# Mutating a nanobody against a bacterial DUF4258 protein

The site on this bacterial DUF4258 domain-containing protein mixes hydrophobic and charged side chains across helices and loops. A binder must cover the nonpolar surface while leaving polar groups either paired or in water.

Target sequence: MFLNDYEFTAHAIDVIRERKISESWISDALNNPDWNTVEEDGNLHYFKNIAENNGRVLHVVVNHNAYPKRIVTVYFDRKYKTIKRVKSEE

Starting nanobody: QVKLQESGGGLVQPGESLTLSCAVSVRLRPFNALGWYRQAPGKQREMVASIFGISRTDYLDSVKGRFTVSRDNTKNTVKLQMNSLKPEDTAIYYCNAFLIRRNTSEDYWGQGTQVTVSS

All structures and outcomes here come from computation rather than measurement. Numbering is sequential along each chain, not by an antibody scheme, and residues belong to the binder unless marked as the target's.

## Round 1

The predicted interface with N103S and D107N is likely worse than that of the starting design, which is retained. N103 only grazes the target, but D107 in CDR3 forms a salt bridge with target R17. The variant has no reliable pose, so blaming the lost charge is an inference.

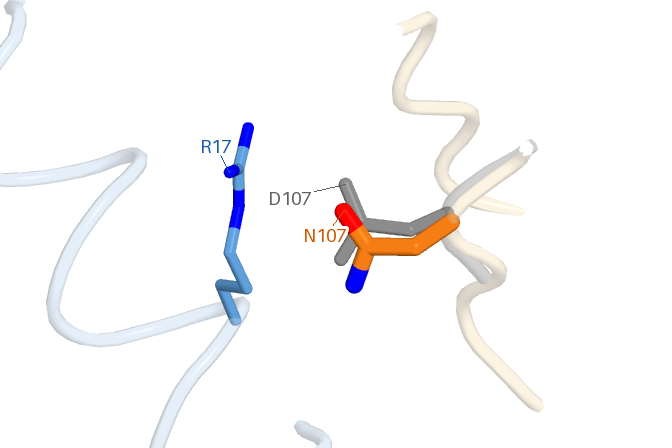
D107N beside target R17, with the old side chain gray, the new one orange and the target blue. These views use one predicted model apiece and draw its polar contacts as dashes; a bond that most other predictions lack is treated as absent in the text.

## Round 2

F31Y, A33V, R102S and S105A together seem favorable to predicted binding, and all are kept. In CDR1, F31 has no steady contact, whereas Y31 lies against target L3, F8 and E23 and hydrogen bonds to that glutamate. A105 trades serine's hydrogen bonds for packing against target K20 and I21. V33 stays marginal, and S102 preserves the backbone bonds to target S22 and S24. The gains apparently outweigh losing the Y37 hydrogen bond to target R17 and the R56 salt bridge to target E7.

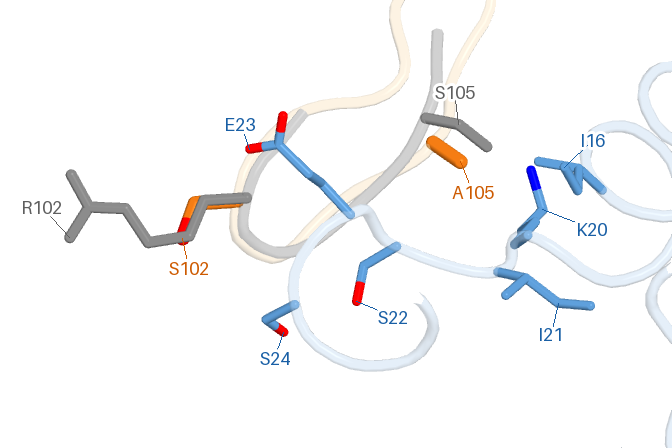
R102S and S105A with target I16, K20, I21, S22 and S24.

## Round 3

Introducing R29K, F52A, I100T and R101S brings a large predicted decline in binding, with no dependable pose. Beforehand, R29 and F52 make little contact and R101 bonds through its backbone. Polar threonine may poorly replace I100, which rests against target I16, S22 and E23.

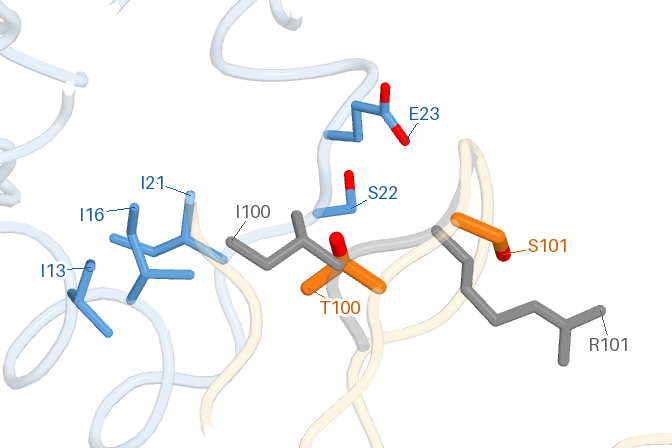
I100T and R101S with target I16, S22 and E23.

## Round 4

Y31E and F52G yield a much looser predicted binder that cannot be placed reliably. Glutamate would replace the ring covering target L3 and F8 with a like charge near target E23. Glycine removes a light contact with target F8 and may loosen CDR2.

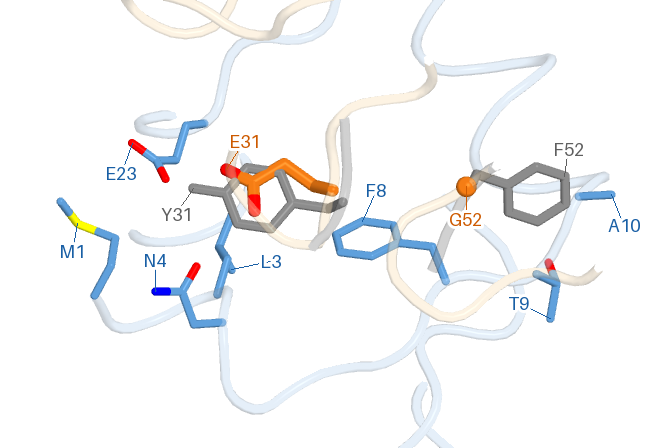
Y31E and F52G laid onto the earlier pose, with target L3, F8 and E23.

## Round 5

With I54V and S102Y, the computed interface is likely better than that of the best design so far, and both carry forward. Position 54 makes no steady contact either way. Y102 keeps the backbone bonds and adds packing against target S24, a possible source of the gain, although Y31 loses its hydrogen bond to target E23.

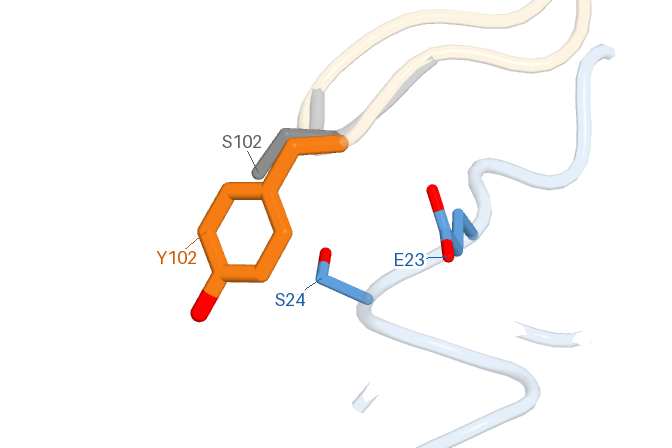
S102Y with target E23 and S24.

## Round 6

F98M and Y102I appear strongly unfavorable to predicted binding, leaving no credible pose. F98 in CDR3 covers target I16 and R17, and flexible methionine may not reproduce its flat face. The ring against target S24 disappears too.

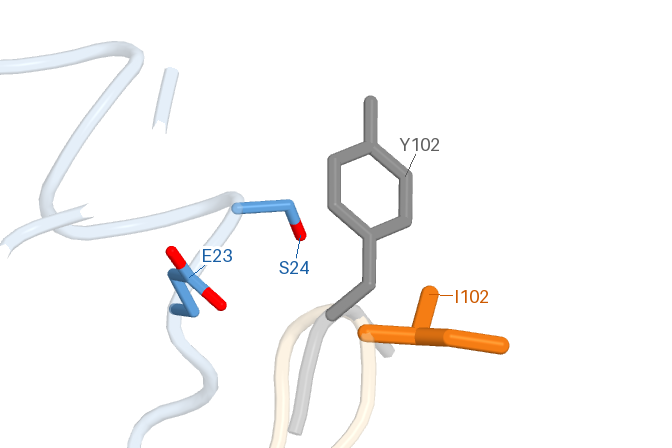
Y102I laid onto the earlier pose, with target E23 and S24.

## Round 7

Introducing Y31L, V33Y, F52G and R101M gives a steep fall in modelled binding and an unresolved pose. Two rings are removed: Y31 from target L3 and F8, and F52 from target F8, A10 and I13. Lost packing or added bulk at position 33 could be responsible.

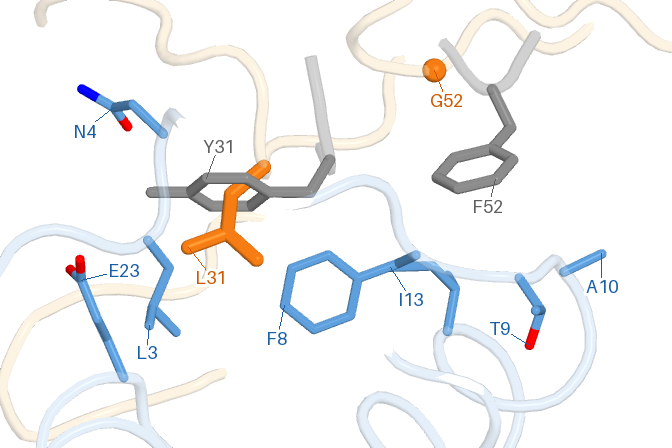
Y31L and F52G with target L3, F8, A10 and I13.

## Round 8

N103Q and A105R produce a binder expected to be far looser, with no trustworthy pose. N103 is peripheral, but A105 sits against target K20 and I21, where arginine could cause crowding and charge repulsion.

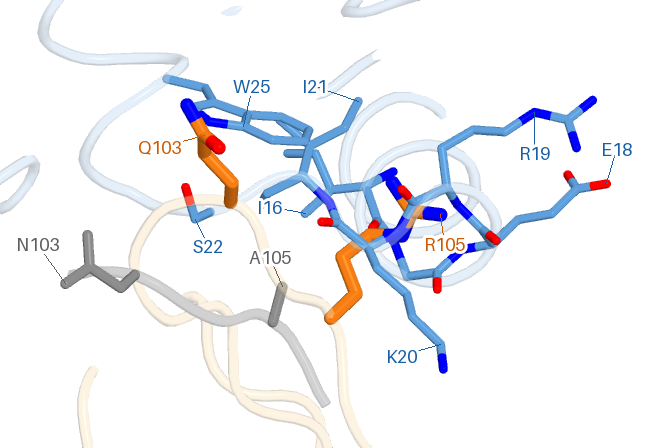
A105R and N103Q laid onto the earlier pose, with target K20, I21 and S22.

## Round 9

The predicted interface with R101F and Y102M is likely worse than that of the best design so far. Both positions keep their backbone bonds, M102 still meets target S24, and E106 gains a salt bridge to target K20. These contacts do not explain the decline.

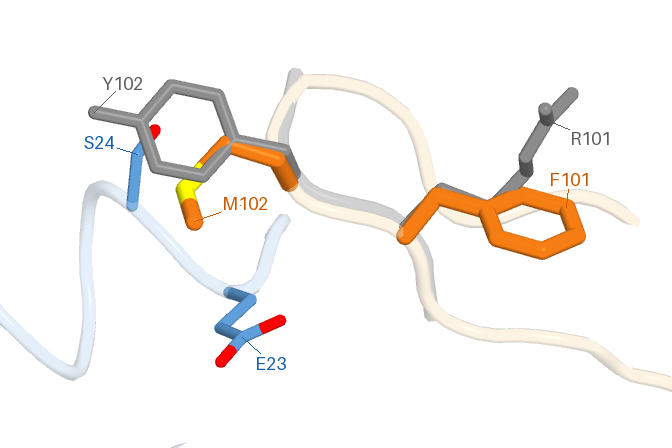
Y102M and R101F with target E23 and S24.

## Round 10

I100L and T104E seem unfavorable to computed binding. Leucine retains contact with target S22 and E23 but loses target I16, suggesting that side-chain branching matters. Position 104 stays peripheral. New polar contacts, from R29 to target N4 and E106 to target K20, apparently do not compensate.

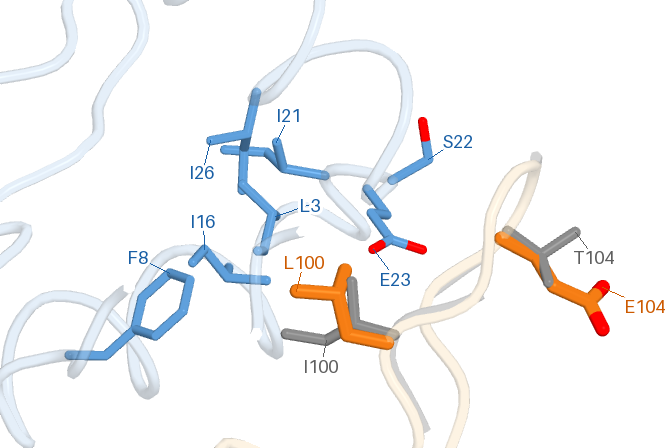
I100L and T104E with target I16, S22 and E23.

## Round 11

Introducing F52L and Y102S improves predicted binding, and both are adopted. L52 touches only target I13, where phenylalanine also reaches target F8 and A10. S102 gives up packing but keeps its backbone bonds. Meanwhile, Y31 regains its packing and hydrogen bond with target E23, and R56 its salt bridge with target E7. The smaller side chains may let these pairs settle, though neither mutation is tested alone.

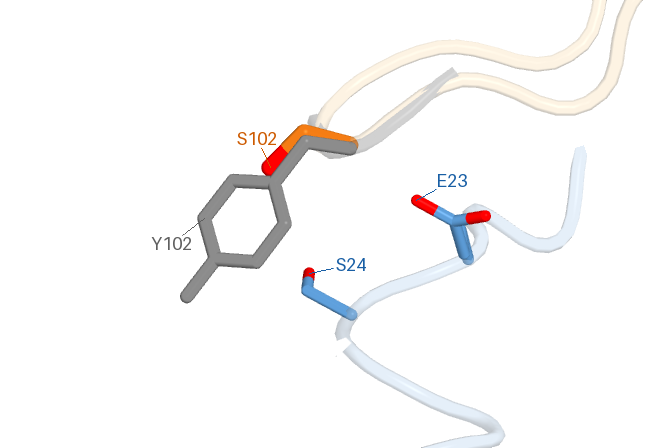
Y102S with target E23 and S24.

## Round 12

R29E and L52S yield a far looser predicted binder in a shifted pose. R29 lies against target F2, whereas E29 merely brushes target M1 and N4. Serine loses leucine's hydrophobic contact with target I13, and Y31 stops packing against target E23. Any of these losses may contribute.

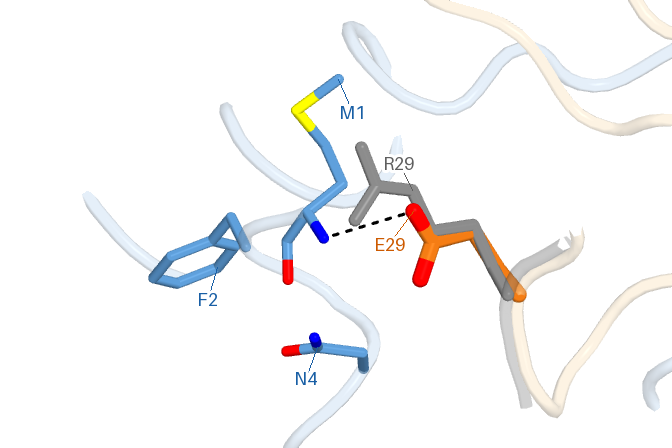
R29E with target M1, F2 and N4.

## Round 13

With R29W and F98E, the modelled interface is likely much worse than that of the best design so far, and the pose is uncertain. F98 covers target I13, I16 and R17, so glutamate would probably bury charge against nonpolar surface. Tryptophan may also disturb the contact with target F2.

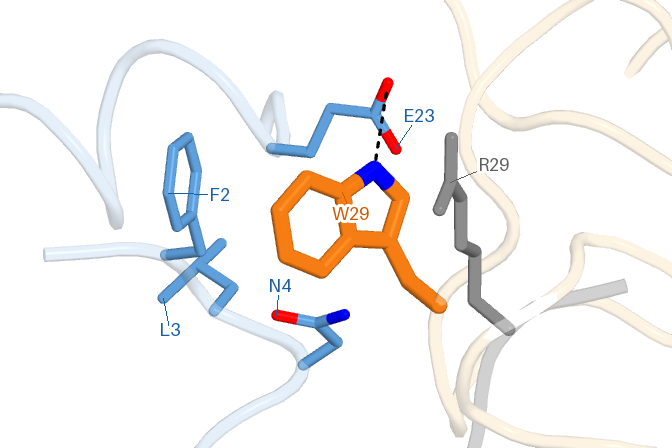
R29W with target F2, L3 and N4.

## Round 14

L52Y and I100L appear highly unfavorable to predicted binding. Y52 contacts target A10 instead of I13, and L100 exchanges target S22 for F8. R56 also approaches the like-charged target R70. Altered packing and repulsion are both plausible causes.

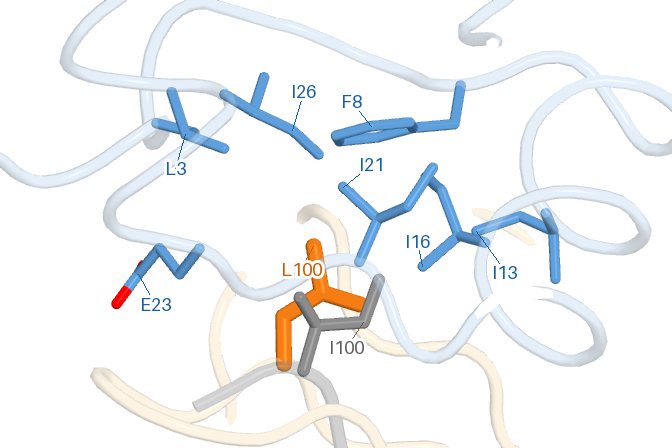
I100L with target F8, I16 and E23.

## Round 15

Introducing P30A and V33I causes a sharp drop in computed binding, without a reliable pose. P30 rests against target N4 and may stiffen CDR1 beside Y31. V33 only skims target I13 and R17, but there may be little room for more bulk.

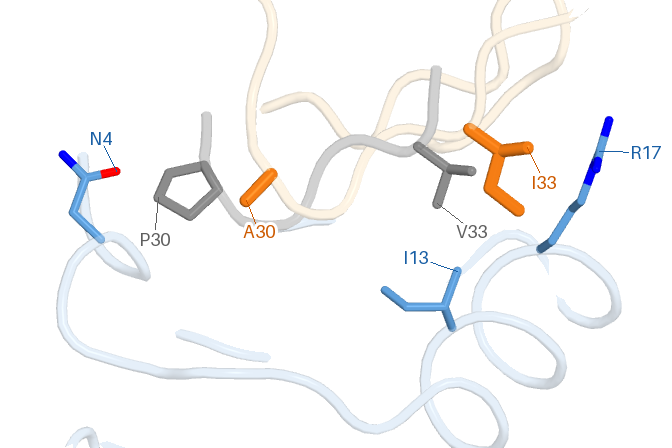
V33I and P30A with target N4, I13 and R17.

## Round 16

V33F and R101Y give a much weaker predicted binder whose placement is unclear. The earlier contacts explain little, since V33 is marginal and R101 binds target E23 through its backbone. Crowding at position 33 would fit rounds 7 and 15 as well.

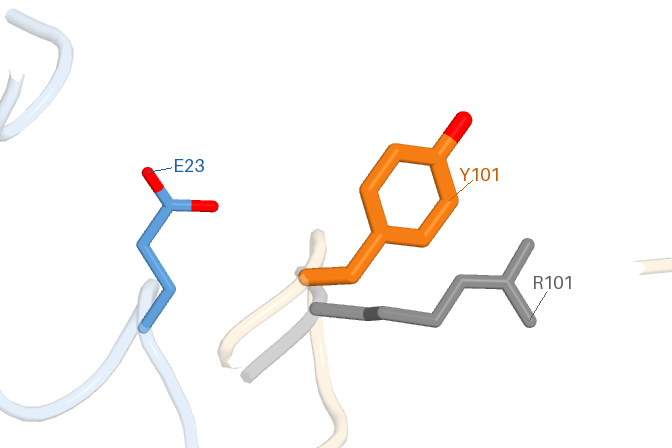
R101Y with target E23.

## Round 17

The computed interface with L52F, R56L, I100L and N103G is likely far worse than that of the best design so far, and no firm pose emerges. Leucine cannot reproduce R56's salt bridge to target E7 or its hydrogen bond to the backbone of target F8. Packing against target I13 and I16 may also change, so the cause is not isolated.

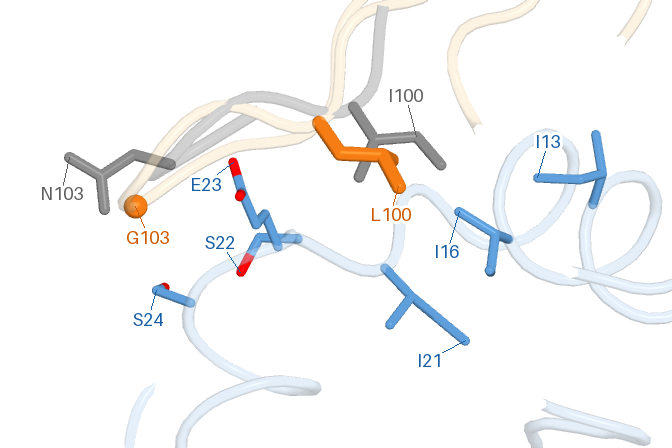
I100L and N103G with target I16, S22, E23 and S24.

## Round 18

R56V and I100F seem very unfavorable to modelled binding, leaving the pose undetermined. Valine cannot pair with target E7, and phenylalanine may be too large for isoleucine's place against target I16, S22 and E23.

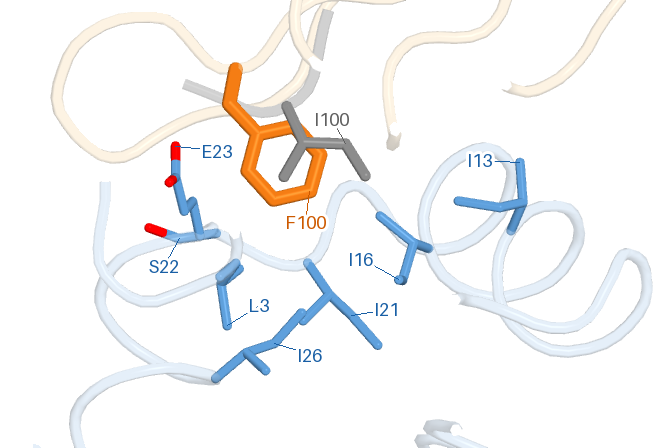
I100F with target I16, S22 and E23.

## Round 19

Introducing I100F and T104N brings a large predicted loss of binding, again without a dependable pose. R56 is retained and T104 hardly reaches target S22, which points toward poor fit at position 100.

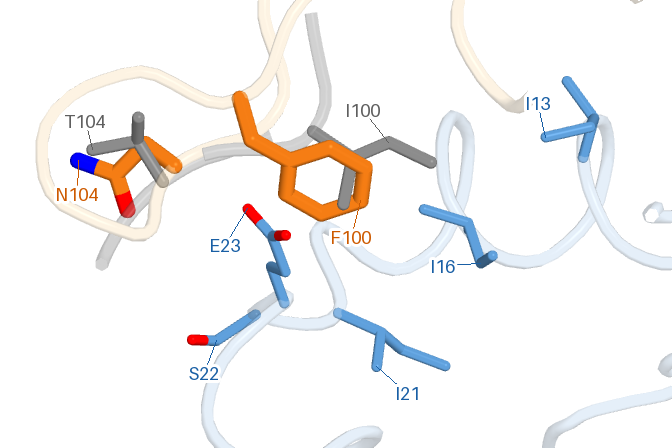
I100F and T104N with target I16, S22 and E23.

## What the predictions favor

The best design overall comes from round 11 and carries F31Y, A33V, F52L, I54V, R102S and S105A. It is predicted to bind far better than the start, with moderate confidence in its interface.

Final sequence: QVKLQESGGGLVQPGESLTLSCAVSVRLRPYNVLGWYRQAPGKQREMVASILGVSRTDYLDSVKGRFTVSRDNTKNTVKLQMNSLKPEDTAIYYCNAFLIRSNTAEDYWGQGTQVTVSS

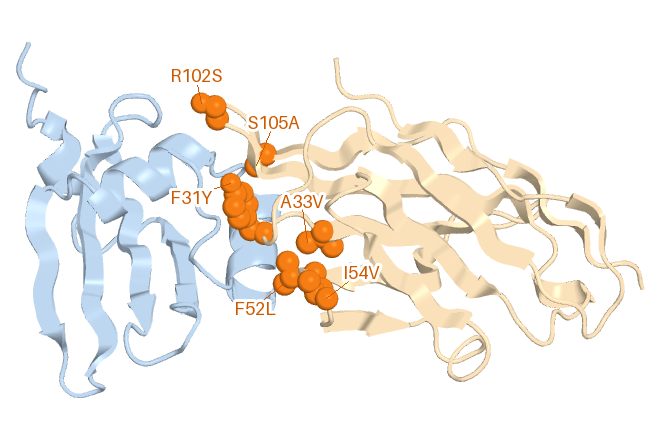
The final complex, with the target pale blue, the binder pale orange and side chains that differ from the start as orange spheres.

Because every round combines mutations, preferences at single positions are inferred. The predictions favor a hydrophobic center, with L52 and F98 over target I13, and F98 and I100 over target I16. Beside it, Y31 supplies a ring for target L3 and F8 and a hydrogen bond to target E23, while R29 and P30 meet target F2 and N4.

Complementary charges complete the interface, pairing R56 with target E7 and D107 with target R17. The backbone at positions 101 and 102 bonds to target S22 through S24, and serine suffices at 102. A small alanine at 105 suits the surface at target K20.

The predictions disfavor designs that replace I100, even with leucine, enlarge V33, or put a tiny or hydroxyl-bearing residue at 52. They also argue against glutamate at 29, 31 or 98, arginine at 105, and removing the charge at 56 or 107.